Designing a minibinder against a DUF3486 family protein

The starting design is a helical, 92-residue minibinder that lays its fourth helix along a DUF3486 family protein.

Target: MTSKADFTDQEWELVREGPPTAGMITLLASSGGTFRETWALAKTFAEARKQHGDSELLDALVAEKPEMKRYHSREEAEKEGLSRLSQAVALLDQKASPEEVESYKRFTLSVAERVAEAHKEQGTSVSAEERDAIAKIESTLGRKREGEFQ

Starting binder: DEEEEEEEEEEERRIIRFLAEFFKERRKGRGGVDREQLRELRFEFKENGGPFHDDDLEELIQELDEFEENFSDDDEEFIIEMFEQLLEILDQ

Binder helices 1 and 3 gather around target Phe35 and Trp39. Helix 4 covers target Met24, Thr38 and Leu41, and its acidic side chains reach target Arg49, Lys65 and Arg70. Every structure and binding outcome here is computed, not measured.

1. The predicted effect of N70D, E77A and M82N on binding, judged against the starting design, is neutral. Binder Asn82 loses target Leu41 and Met68, and Ala77 only grazes target Lys65. A new salt bridge from Asp70 to target Lys50 may compensate.

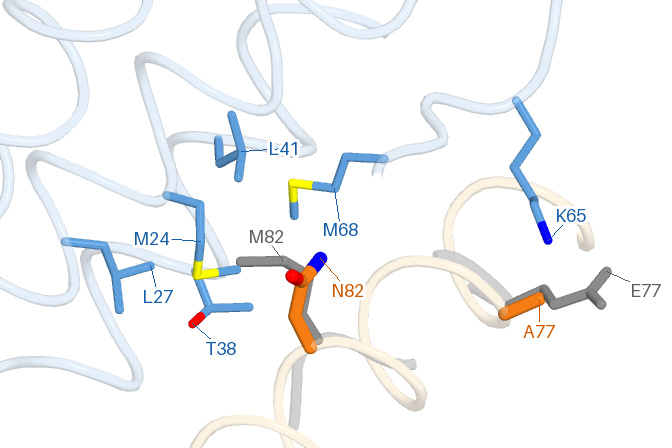
M82N and E77A near target Met24, Leu41 and Lys65, with old side chains gray, new ones orange and target residues blue. Only one of the repeated predictions is pictured each time, with dashes for its possible hydrogen bonds; the text goes by what most predictions agree on, which may be fewer bonds.

2. With E63R, D74N, M82K and F83Q introduced, predicted affinity falls sharply. The mutant has no reliable placement. Putting charged and polar groups at hydrophobic positions 82 and 83 is a plausible cause.

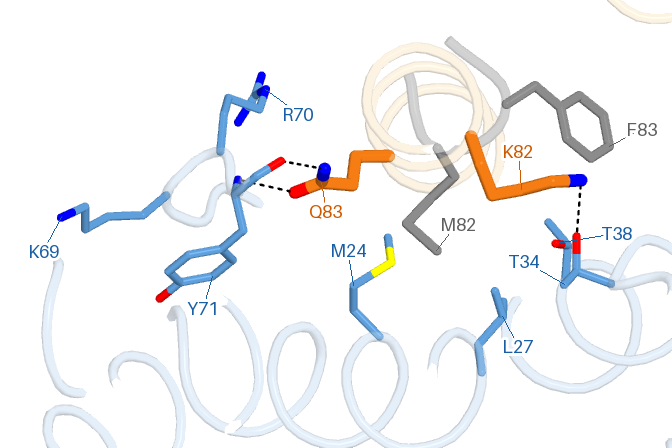
M82K and F83Q near target Met24 and Thr38.

3. L19P, E59P, E81Q and E88N leave the design a weaker predicted binder. Salt bridges to target Arg36, Lys65 and Arg70 go, as does Leu19's contact with target Phe35. The prolines probably also strain helices 1 and 3.

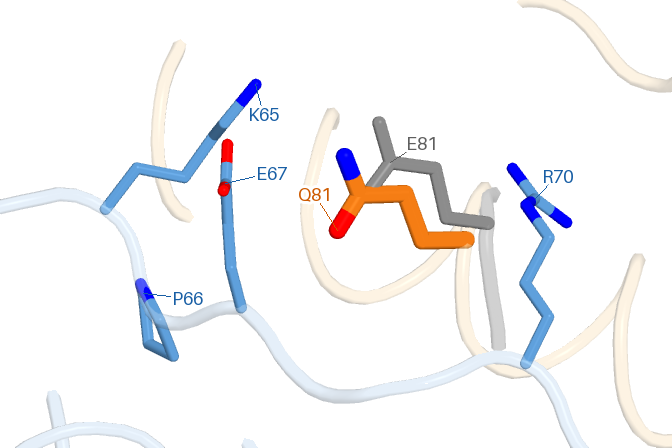
E81Q near target Lys65 and Pro66.

4. Once Q92N is in the sequence, expected affinity is essentially unchanged. The shorter amide at the binder's C-terminus still hydrogen-bonds to the backbone of target His72.

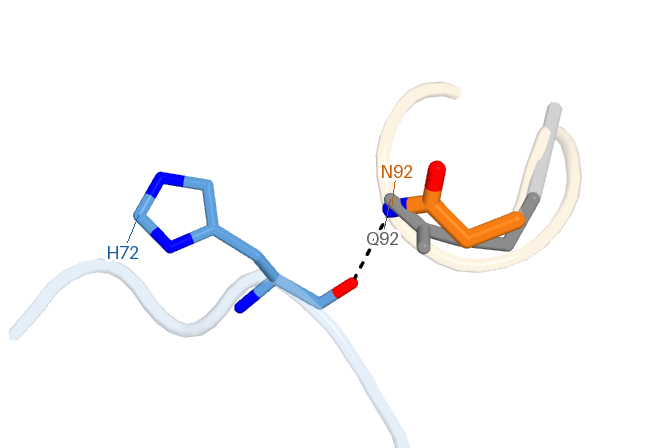
Q92N beside target His72.

5. E81D, E84D and Q85W are modelled as equivalent to the running best, still the starting design. Binder Trp85 adds packing against target Leu28 and Tyr71, but its neighbours Met82 and Ile89 lose contacts, so the big ring may merely redistribute the packing.

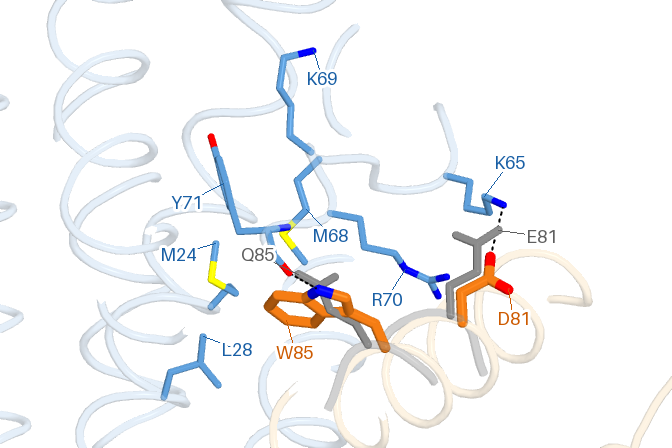
Q85W and E81D near target Leu28, Lys65 and Tyr71.

6. The V33I, M82I and Q85M mutant is predicted to bind better and becomes the running best. Binder Met85 trades a hydrogen bond for packing against target Met68 and Tyr71, while Ile82 keeps target Met24, Thr38 and Leu41. Binder Ile33, in a loop, makes no lasting contact, so a better nonpolar fit along helix 4 seems the likelier explanation.

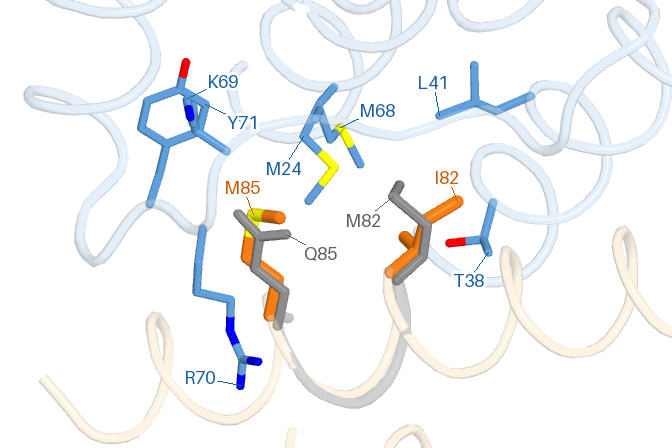
M82I and Q85M near target Met24, Met68 and Tyr71.

7. The computed effect of I16K, D75W, F83N and L86V on binding is a large reduction, with no dependable pose. Binder Trp75 cannot keep the salt bridge to target Arg49, and Asn83 is polar where a ring packed; either could contribute.

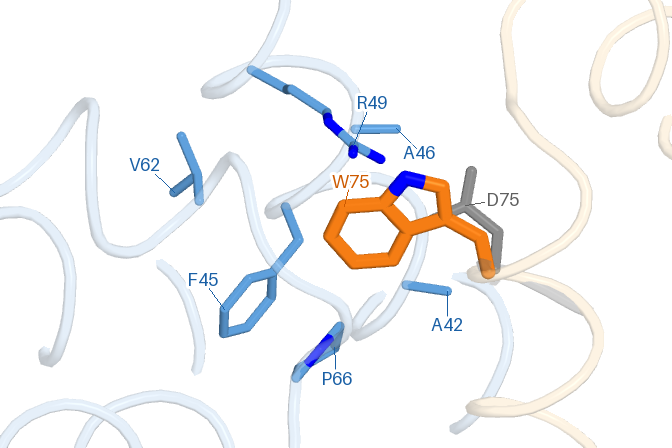
D75W near target Phe45 and Arg49.

8. With D56T, E63I and D75V introduced, predicted affinity holds steady. Salt bridges to target Arg36 and Arg49 disappear, perhaps offset by Ile63 reaching target Phe35 and Val75 meeting target Ala42.

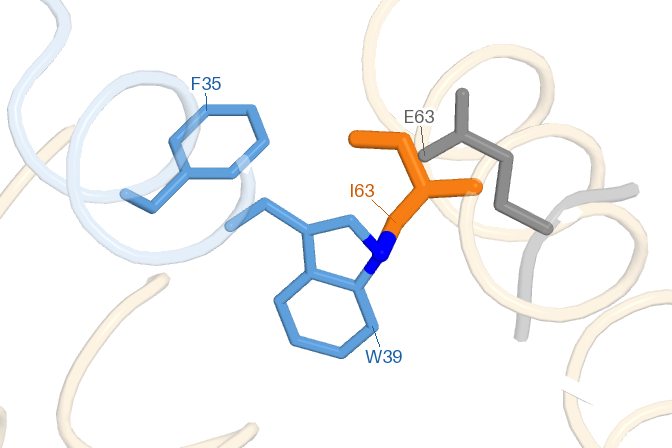
E63I beside target Phe35 and Trp39.

9. L19F, D56N, F71H and I79V make for a weaker binder in the prediction. The binder's loop residue Phe71 spans target Trp39, Ala42, Lys43 and Ala46, whereas the more polar histidine holds none of them. Asn56 also gives up the bridge to target Arg36.

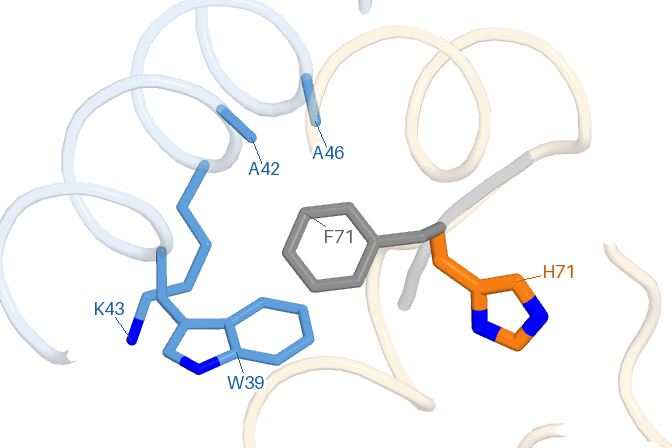
F71H near target Trp39, Ala42, Lys43 and Ala46.

10. Once E12Q, E63L, E77V and M85L are in place, expected affinity is about the same. Binder Leu85 retains only target Met24, but Leu63 adds target Phe35 and Glu66 pairs with target Lys43, possibly balancing the loss.

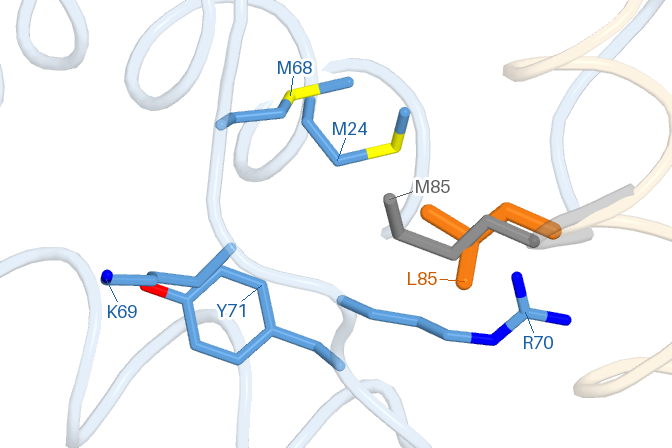
M85L near target Met24, Met68 and Tyr71.

11. E63K is computed to be on a par with the running best. The lysine loses the hydrogen bond to target Trp39 but lies against that ring and target Phe35. Charge seems to matter little here.

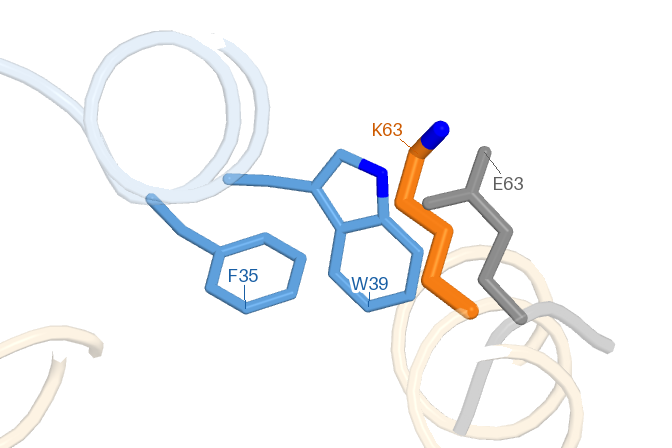
E63K beside target Phe35 and Trp39.

12. The I16S, M85V and E88Y mutant is predicted to bind worse. The short Val85 no longer reaches target Met68 or Tyr71, and Tyr88 stays against target His72 but forfeits the salt bridge to target Arg70. Both probably loosen the hold on this target loop.

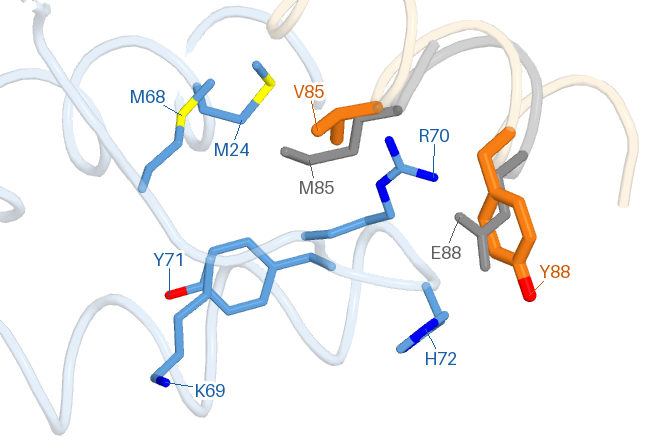
M85V and E88Y near target Met68, Arg70 and His72.

13. The effect of F23E on predicted binding is a reduction. Binder Phe23, on helix 1, rests against target Trp39, and glutamate makes no stable contact. This lone change suggests that the ring matters, for covering the tryptophan and perhaps for the binder's own fold.

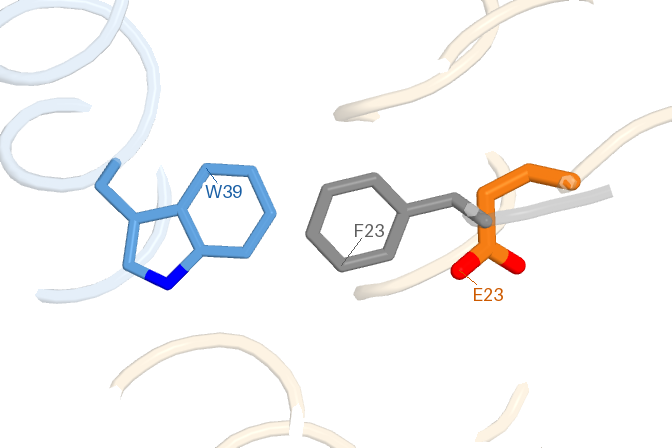
F23E beside target Trp39.

14. With F23M, F71I, L86A and L90I introduced, modelled affinity falls. Neither Met23 nor Ile71 keeps hold of target Trp39, suggesting that hydrophobicity alone cannot replace these rings. Binder Ala86 also draws back from target Met24 and Leu27.

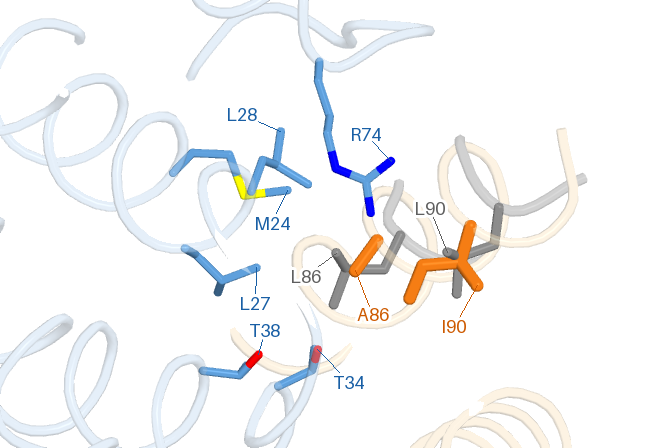
L86A and L90I near target Met24, Leu27 and Arg74.

15. E84D leaves the design a stronger predicted binder and is carried forward. Binder Glu84, on helix 4, only brushes target Arg70, whereas Asp84 hydrogen-bonds to it through the binder's backbone. A small local adjustment may be responsible, although the same change brings no net gain in mutant 5's different context.

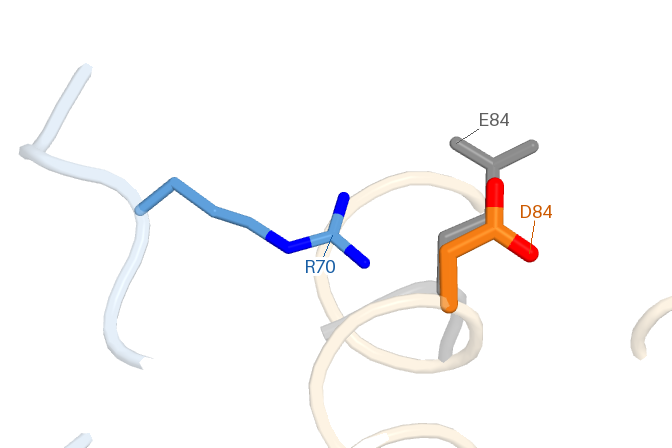
E84D beside target Arg70.

16. Once E12I, F83Q, E88Q and Q92E are in the sequence, expected affinity is lower, and the binder sits differently. Ile12 loses the hydrogen bonds around target Thr34, Gln88 the bridge to target Arg70, and Glu92 the bond to target His72. New hydrogen bonds from Gln83 to target Thr38 and Arg70 apparently do not compensate.

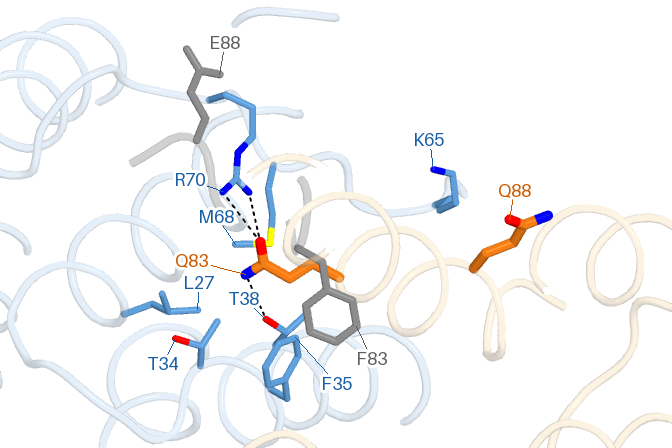
F83Q and E88Q near target Thr38, Lys65 and Arg70.

17. F71E, D75S, E81W and F83M are predicted to bind far more weakly than the running best. No trustworthy pose emerges, plausibly because the binder loses both the Phe71 ring and the acids that pair with target Arg49 and Lys65.

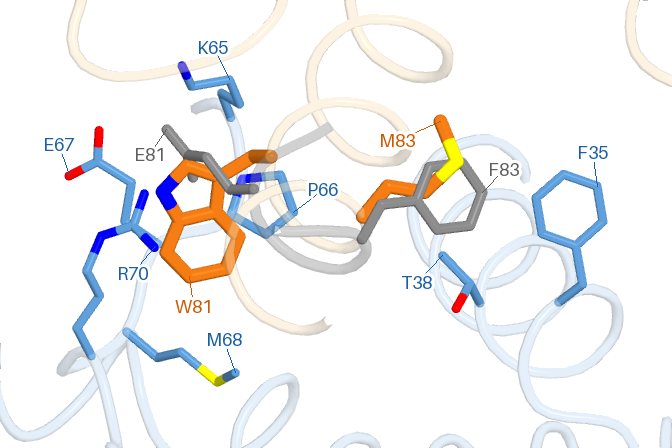
E81W and F83M near target Thr38 and Lys65.

18. The I16L, L60I, F83I and L86T mutant binds better in the prediction and is kept. Binder Ile60 and Glu59 now join Leu16 against target Phe35, and Leu19 gains target Trp39. Ile83 and Thr86 make only glancing contacts, so closer packing around the target's aromatic pair may outweigh what helix 4 gives up. No single change can take the credit.

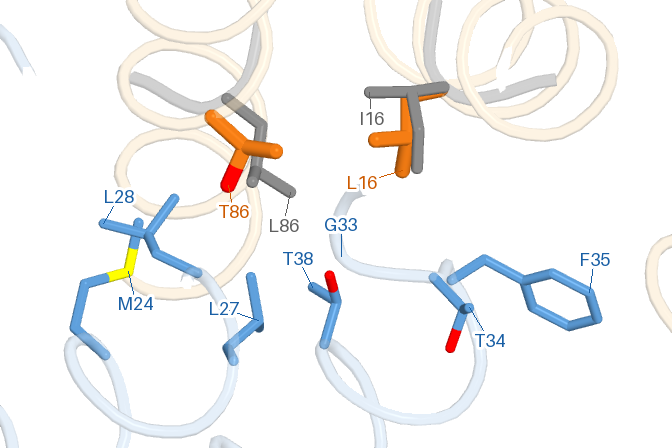
L86T and I16L near target Met24, Leu27 and Phe35.

This last mutant is the best overall and is predicted to bind far better than the start. It carries I16L, V33I, L60I, M82I, F83I, E84D, Q85M and L86T.

Final binder: DEEEEEEEEEEERRILRFLAEFFKERRKGRGGIDREQLRELRFEFKENGGPFHDDDLEEIIQELDEFEENFSDDDEEFIIEIIDMTLEILDQ

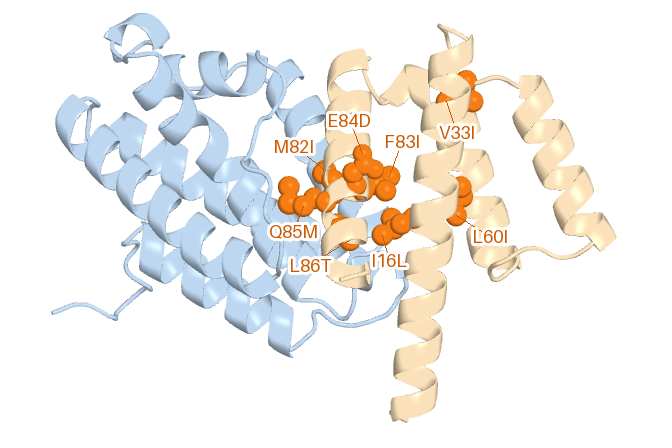
The final complex, with the target pale blue, the binder pale orange and side chains that differ from the start as orange spheres.

The predictions favor a binder that encloses target Phe35 and Trp39, using aliphatic side chains at binder positions 15, 16, 19 and 60 and phenylalanines at 23, 67 and 71. Along helix 4, they favor nonpolar Phe78, Ile82 and Met85 over target Met24, Leu41 and Met68, with aspartate at binder position 84. Acids at binder positions 56, 59, 75, 81 and 88 complement target Arg36, Arg49, Lys65 and Arg70, though those at 56 and 75 can go when packing is gained.

Binder position 63 accepts either charge or an aliphatic side chain, and 83 and 86 can shrink to isoleucine and threonine alongside other changes. The clearest thing to avoid is an acid in place of binder Phe23. On the less direct evidence of combined changes, the predictions also disfavor replacing Phe71, polar residues at 83, prolines within helices, and removing the acid at 88.